Side-chain replacements in a nanobody against archease

The surface this nanobody covered was a strand, the loop after it and a neighboring helix face, a mix of acidic and hydrophobic side chains. The target was archease from an unclassified Desulfuromonas, possibly just one domain of it. Nothing was measured in a lab: the structures were computed, and each effect was judged from the predicted interface.

Target: MAASDRQPGECDGSAVGGDRPPDRDGFRLLEHTADMGIEATAASREALFVQAARGLLAVLGGGPGPGAVEQVVPMELDCDDLEELLVWWLNEVLHLVQGRGRWPQAILLEKVEDGSLRGRIAVRGMTDQQDRPQREVKAVTYHQLCVRRTRQGWLARVYLDL

Starting nanobody: QVQLVESGGGLVQAGGSLRLSCAASGRYFSRRPFAWFRQAPGKEREFVAAVLSKGTTYYADSVKGRFTISRDNAKNTVFLQMNSLKPEDTAVYYCAAGMSKAGVDEPDNFSYWGQGTQVTVSS

This is the structural model for those sequences.
Amino acid sequence: MAASDRQPGECDGSAVGGDRPPDRDGFRLLEHTADMGIEATAASREALFVQAARGLLAVLGGGPGPGAVEQVVPMELDCDDLEELLVWWLNEVLHLVQGRGRWPQAILLEKVEDGSLRGRIAVRGMTDQQDRPQREVKAVTYHQLCVRRTRQGWLARVYLDL
Amino acid sequence: QVQLVESGGGLVQAGGSLRLSCAASGRYFSRRPFAWFRQAPGKEREFVAAVLSKGTTYYADSVKGRFTISRDNAKNTVFLQMNSLKPEDTAVYYCAAGMSKAGVDEPDNFSYWGQGTQVTVSS
């Protein structure tokens, strides 16, 4: 391919052409297609990654109510670019829940750069049946992946393999 | 995402040697810290050795000088060379993959674990 391997058009495709200003941190789920997606917005890269993770947890469903933290898990990721970093981050959060039975109660990301992340996740176990995820997610994918700077901060869009 | 498979355990006489291998699948092998832990019957899982992504190693005092941890990023494999084995080294040995260089002697900081391989050292 003679054109760039990374195209802003995929990140800004026709679905992104709407005027959704990210004037505050948050996420929404993208369920109007055959694929389940998460769109996150935030003022900073750190908050963006937190909001994307909150979106993933919302897709999974469940989780214990507020309570005492059982463990704090350190996270240090280092890779090639921000999009790869987001997908890796979310797949590690997914594994904490589905593979280790640990629910992220609080996420503190101290620094997120174009290919590195440092932070901590405060987790609790999911011992009651109602705390368990209601939906299985097989993977966080690169399908239509988008991480871009906006006028007011950052936007990310990511799709899941259910 | 990451699967870890240990091999190389077995029965060996005191003073002998074994080499454990941990084959890793999945992404980001070269960027993860890896560690070996062991668990003897009726005891807590204990730290044995760790190797960081950039090659720095750490050892429990009980194995220092006798065990060597190493990694081969081209083959996605972690090794534990165990020399001068003692009966107290008898345990199930587990390979683990983590997400941070912090606290590599704490099992709770590792997200991925192998099924373990038995090492039995007879007197």
């Amino acid at each position: 391919m003679a054109a760039s391997d990374r195209q802003p058009g995929e990140c800004d495709g026709s679905a992104v052409g709407g005027d959704r200003p990210p004037d505050r941190d948050g996420f929404r789920l993208l369920e109007h297609t055959a694929d389940m997606g998460i769109e996150a917005t935030a003022a900073s890269r750190e908050a963006l990654f937190v909001q994307a993770a909150r979106g993933l947890l919302a897709v999974l469903g469940g989780g214990p109510g507020p309570g005492a933290v059982e463990q704090v898990v350190p996270m240090e990721l280092d890779c090639d670019d921000l999009e790869e970093l987001l997908v890796w981050w979310l797949n590690e959060v997914l594994h904490l829940v589905q593979g280790r039975g640990r629910w992220p109660q609080a996420i503190l990301l101290e620094k997120v750069e174009d290919g590195s992340l440092r932070g901590r996740i405060a987790v609790r176990g999911m011992t009651d049946q109602q705390d368990r995820p209601q939906r299985e997610v097989k993977a966080v994918t690169y399908h239509q992946l988008c991480v871009r700077r906006t006028r007011q901060g950052w936007l990310a869009r990511v799709y899941l393999d259910l | 995402q990451v699967q870890l498979v240990e091999s190389g355990g077995g029965l060996v006489q005191a003073g002998g040697s074994l080499r454990l291998s941990c084959a890793a699948s999945g992404r980001y092998f070269s960027r993860r810290p890896f560690a070996w832990f062991r668990q003897a019957p009726g005891k807590e899982r204990e730290f044995v050795a760790a190797v960081l992504s950039k090659g720095t190693t750490y050892y429990a005092d009980s194995v220092k000088g006798r065990f060597t941890i190493s990694r081969d990023n081209a083959k996605n494999t972690v090794f534990l060379q165990m020399n001068s084995l003692k009966p107290e080294d008898t345990a199930v040995y587990y390979c683990a993959a983590g997400m941070s260089k912090a606290g590599v002697d704490e099992p709770d900081n590792f997200s991925y674990w192998g099924q373990g391989t038995q090492v039995t050292v007879s007197s």

Numbering runs sequentially along each chain rather than by an antibody scheme. Every replacement was in the binder, and the residues named as its contacts belong to the target. Each mutant was built on, and compared with, the best design up to that point, called the current lead.

1. The first mutant combined G98→T and D108→E in CDR3. G98 had no consistent target contact, while D108 lay against Q71 and hydrogen-bonded to it through its own backbone. The pair was predicted to be deleterious, so the starting design remained the current lead. No reliable binding arrangement emerged, leaving the cause unclear.

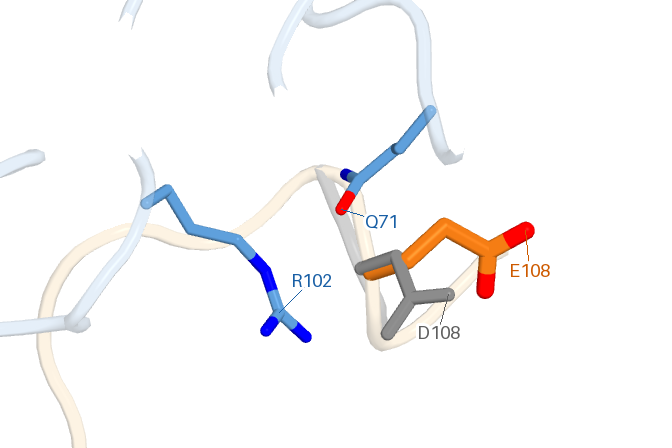
D108→E near target Q71 and R102, with the mutant overlaid on the earlier pose; close-ups show the old side chain in gray, the new one in orange and target residues in blue. Throughout, dashed lines are the polar contacts of just the one model drawn; the text goes by what most predictions agree on, which may be fewer bonds.

2. S100→N changed a CDR3 serine that rested on P74, M75 and E76 of the target strand. The modelled interaction got stronger, and this became the current lead. N100 hydrogen-bonded to the backbone of P74 and E76 while lying against M75. An amide can both donate and accept hydrogen bonds, which probably suited the exposed strand edge. The pose also shifted: binder K101 gained a backbone hydrogen bond with E76 and a salt bridge to D78, while binder R27 lost its bonds to E84 and Y142, and R32 its salt bridge to E92.

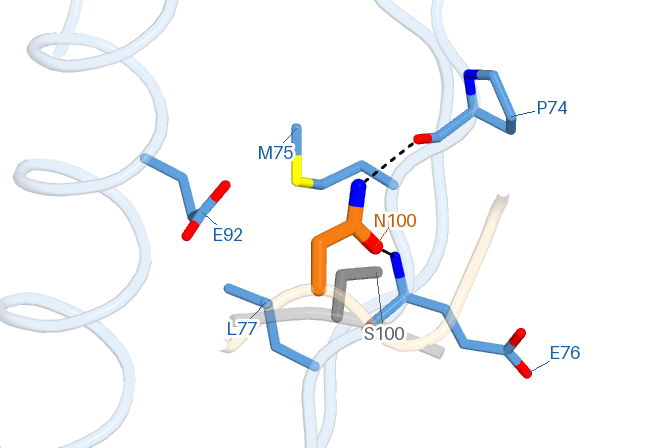
S100→N with target P74, M75, E76, L77 and E92, the old binder overlaid on the new pose.

3. R31→E in CDR1 came with D108→Y. R31 had formed salt bridges with D80 and E84 and touched W88; D108 now sat against target R100, its backbone bonded to H95. This mutant came out behind in the prediction and was dropped. E31 still reached W88 but put negative charge beside D80 and E84, a plausible source of repulsion. Y108 kept the aspartate's contacts and added a hydrogen bond to Q71, though its own effect could not be separated.

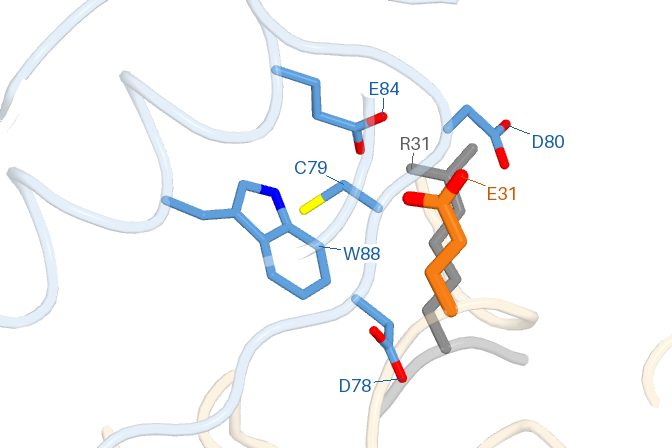
R31→E beside target D78, C79, D80, E84 and W88.

4. R32→Y in CDR1 was paired with D108→E. R32 had no persistent partner in this pose, and D108 contacted H95 and target R100. The modelled interaction became much weaker, and the current lead stayed. The complex could not be placed with confidence, so the contacts offered no explanation, and either replacement might have been responsible.

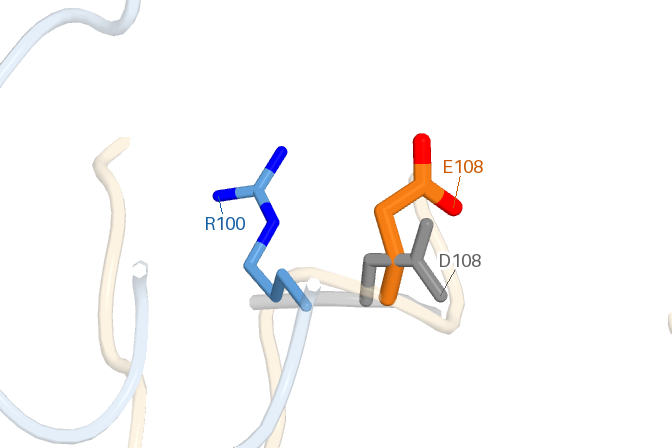
D108→E near target R100, with the mutant overlaid on the earlier pose.

5. F110→V shrank a CDR3 residue that only grazed H95. It was predicted to be strongly deleterious and was not kept. No dependable pose was found. Since F110 had so little target contact, its ring may have mattered for supporting CDR3 from within the nanobody.

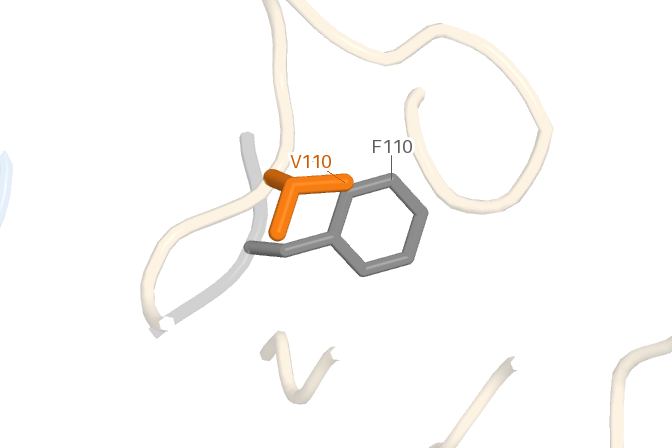
F110→V, with no target residue close enough to be drawn.

6. K101→Q and N109→T were made together in CDR3. K101 had lain along E76, backbone bonded to backbone, and formed a salt bridge with D78; N109 had hydrogen-bonded to target R100. The mutant came out far ahead in the prediction and became the current lead. Q101 kept the E76 contacts without the salt bridge, and T109 only brushed E92, H95 and target R100. Elsewhere, binder S53 gained a hydrogen bond to D78 and binder M99 settled against N91. Removing the lysine may have freed D78 for CDR2, but neither replacement was tested alone.

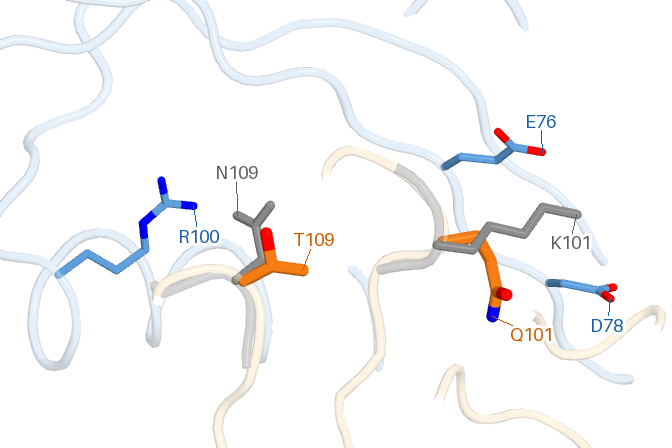
K101→Q and N109→T with target E76, D78 and R100.

7. R32→Y was next combined with F110→Y. By now R32 leaned on W88, while F110 still made only slight contact with H95. The prediction put this mutant far behind, and it was discarded. Y32 also lay on W88, Y110 had no lasting target contact, and binder K54 gained a salt bridge to D78. These contacts did not account for a loss that size.

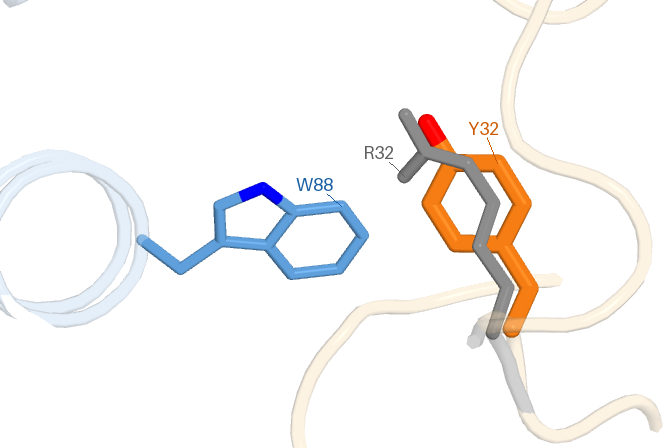
R32→Y next to target W88.

8. R31→K was accompanied by N100→S, a return to serine. R31 had touched C79 and formed salt bridges with D80 and E84; N100 had gripped the backbone of P74 and E76 and rested on M75. The modelled interaction got much weaker, leaving the current lead in place. K31 kept the salt bridges, but S100 held only the E76 backbone. Binder K54 reached D78, while the S53 bond to D78 and the M99 contact with N91 disappeared. Given mutant 2, losing the asparagine probably contributed, though the lysine may have too.

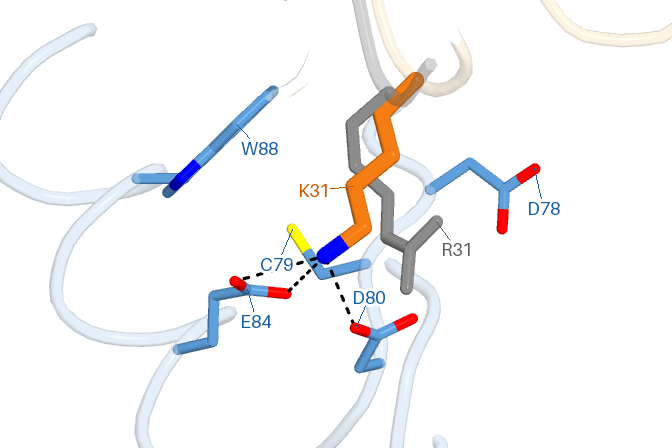
R31→K beside target D78, C79, D80, E84 and W88.

9. N100→R and A102→S altered the stretch of CDR3 along the target strand, where N100 bonded to the backbone and A102 touched P74. Together they were predicted to be highly deleterious and were set aside. The nanobody took a different pose, with its new arginine against N91 and H95 and salt-bridged to E92, and S102 hydrogen-bonded to E92. These helix contacts apparently did not make up for leaving the strand.

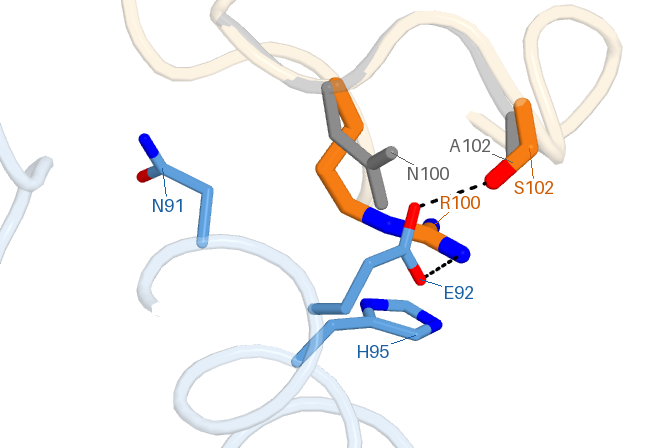
N100→R and A102→S with target N91, E92 and H95, the old binder overlaid on the new pose.

10. Q101→R replaced the glutamine that lay along E76 and paired with its backbone. The modelled interaction weakened, so glutamine stayed. R101 kept that pairing, added a salt bridge to E76 and touched D78. However, binder S53 lost its bond to D78, and D108 lost H95 and target R100. As with the earlier lysine, a long cation here may have competed with CDR2 for D78.

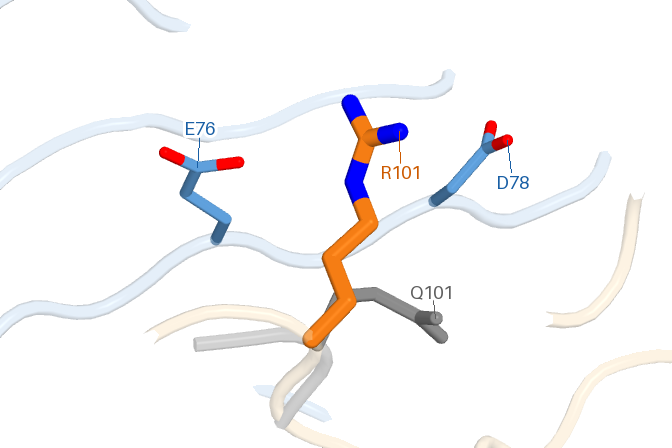
Q101→R with target E76 and D78.

11. A102→W put a large ring where a methyl group had touched P74. It came out far behind in the prediction and was not carried forward. W102 spread over P74, M75 and E76 and hydrogen-bonded to E76, while binder R31 traded its salt bridge with E84 for one with D78. The extra bulk may have disturbed the seating of the other loops.

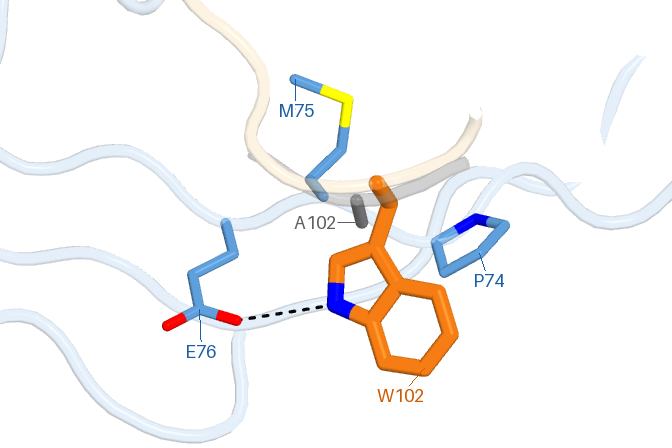
A102→W against target P74, M75 and E76.

12. R31→N removed the arginine that touched C79 and formed salt bridges with D80 and E84. This was predicted to be beneficial, and the mutant became the current lead. N31 hydrogen-bonded to D80 and the backbone of D78 and lay against W88, while binder K54 gained a salt bridge to D78. A short amide probably fitted this loop more precisely than a flexible arginine, whose exposed salt bridges may have been worth little.

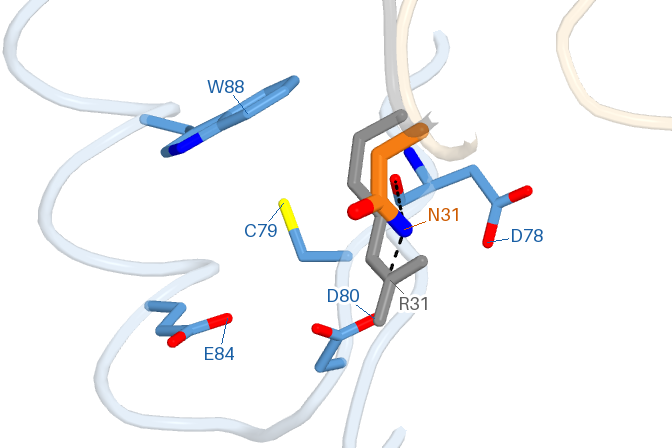
R31→N beside target D78, C79, D80, E84 and W88.

13. N31→R restored the arginine, alongside D108→H. N31 had contacted D78, D80 and W88, and D108 had contacted H95 and target R100. The modelled interaction was much weaker, and neither replacement was kept. R31 regained its salt bridges and H108 kept the aspartate's contacts, but binder Y28 lost E84 and R32 lost W88. The reversal undid the previous gain, and giving up a negative charge near target R100 may have added to the cost.

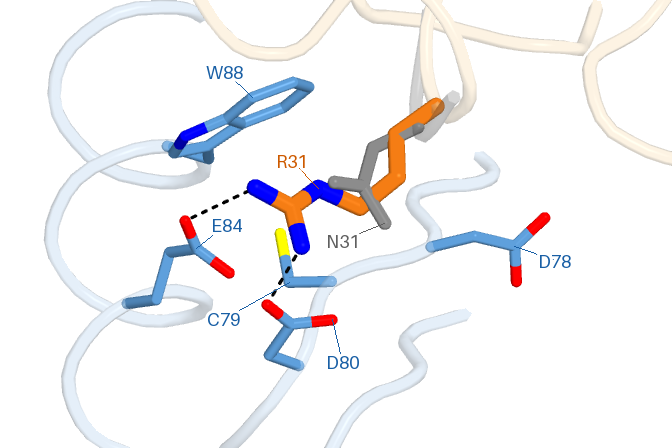
N31→R beside target D78, C79, D80, E84 and W88.

14. R32→D reversed the charge of a residue resting on W88. The prediction was strongly deleterious, so arginine stayed. D32 still touched W88, but binder Y28 lost its contacts with both E84 and W88. An acid probably suited this acidic neighborhood poorly, and it could not offer tryptophan the cation–π attraction that arginine can.

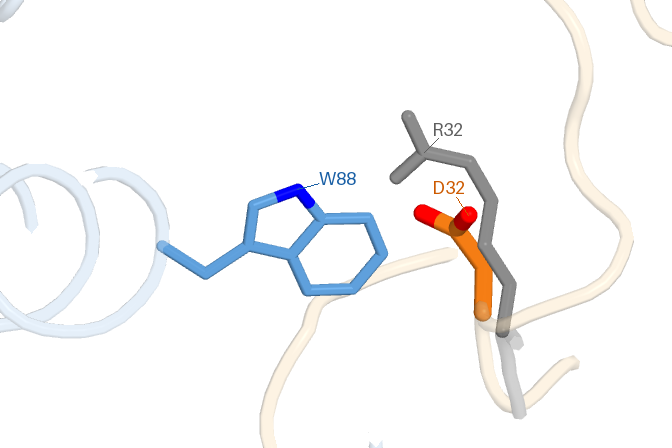
R32→D next to target W88.

15. S53→P changed the CDR2 serine that hydrogen-bonded to D78. This mutant fell far behind the current lead in the prediction and was dropped. P53 had no stable target contact; binder N31 also lost its bond to the D78 backbone, and R32 came off W88. Proline lacks a hydroxyl and restricts the backbone, so it likely removed a bond and unsettled the adjacent CDR1.

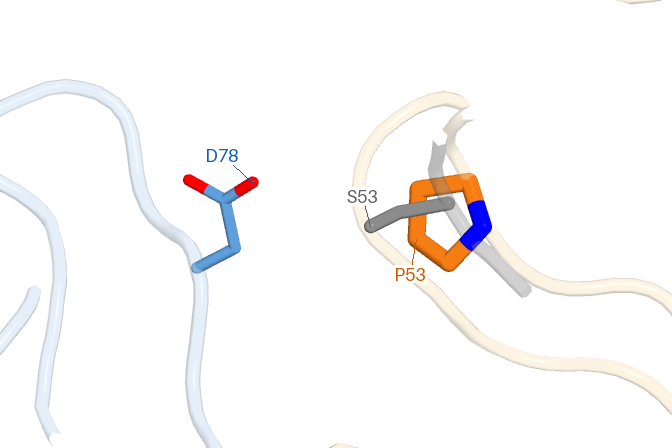
S53→P near target D78.

16. K54→R in CDR2 was joined by S111→N in CDR3. K54 had formed a salt bridge with D78, and S111 had only skimmed H95. The modelled interaction got weaker, and the current lead was retained. R54 preserved the salt bridge and N111 added a hydrogen bond to H95, so the contacts did not explain the decline.

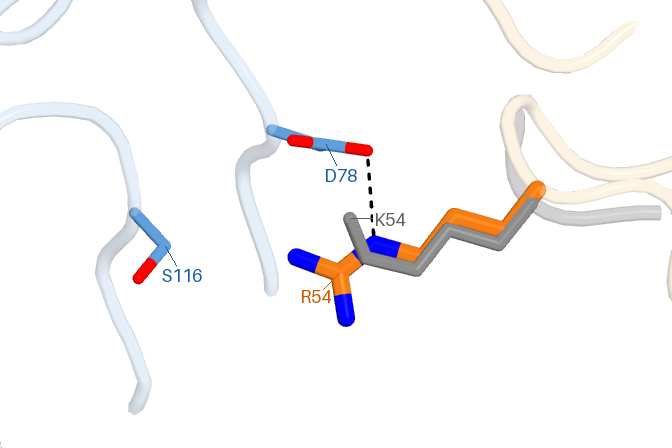
K54→R with target D78 and S116.

17. S111→K put a long cation in place of the serine at the fringe of H95. It was predicted to be markedly deleterious and was not adopted. The pose changed, with K111 forming salt bridges to D81 and E83 and touching Y142, but also approaching the positive R6. The lysine may have favored another acidic patch at the expense of the established interface.

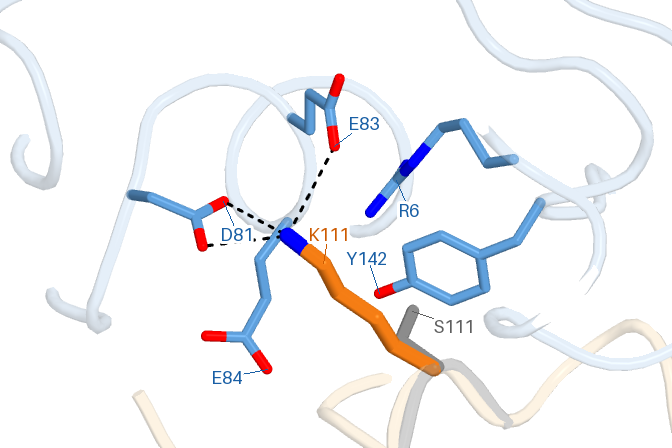
S111→K with target R6, D81, E83, E84 and Y142, the old binder overlaid on the new pose.

The best design overall was mutant 12, carrying R31→N, S100→N, K101→Q and N109→T. It came out far ahead of the start in the prediction, with a confidently modelled interface.

Final nanobody: QVQLVESGGGLVQAGGSLRLSCAASGRYFSNRPFAWFRQAPGKEREFVAAVLSKGTTYYADSVKGRFTISRDNAKNTVFLQMNSLKPEDTAVYYCAAGMNQAGVDEPDTFSYWGQGTQVTVSS

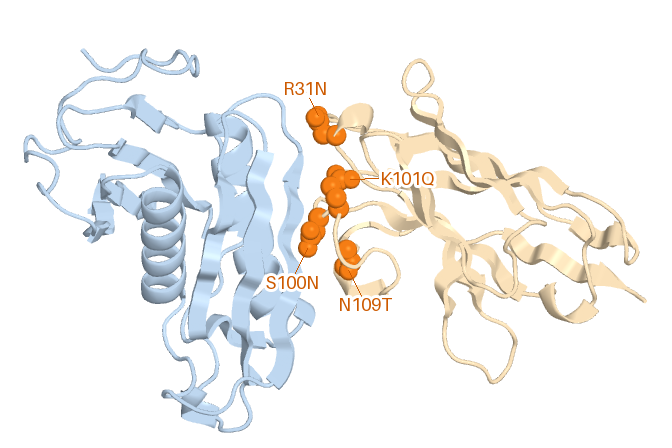
The whole final complex, with the target in pale blue, the binder in pale orange and the side chains that differ from the start as orange spheres.

For this target, the predictions favored neutral hydrogen-bonding groups along the strand and loop from P74 to D80. On the binder, that meant asparagines at 31 and 100 reaching target backbone, glutamine at 101 along E76, and a small alanine at 102 against P74. Target D78 was served by the hydroxyl of binder S53 and the charge of K54. On the helix, W88 was covered by binder Y28, N31, R32 and M99, with Y28 also bonding to E84. Binder E106 formed a salt bridge with target R100, and D108 lay beside it, although position 108 was never varied alone. F110 appeared worth keeping despite its slight contact.

The predictions disfavored an acid at binder position 32 and probably 31, bulk at 102, proline at 53 and valine at 110. They also argued against adding positive charge just because the surface is acidic: arginine at 101 and lysine at 111 both made new salt bridges yet weakened the modelled interaction.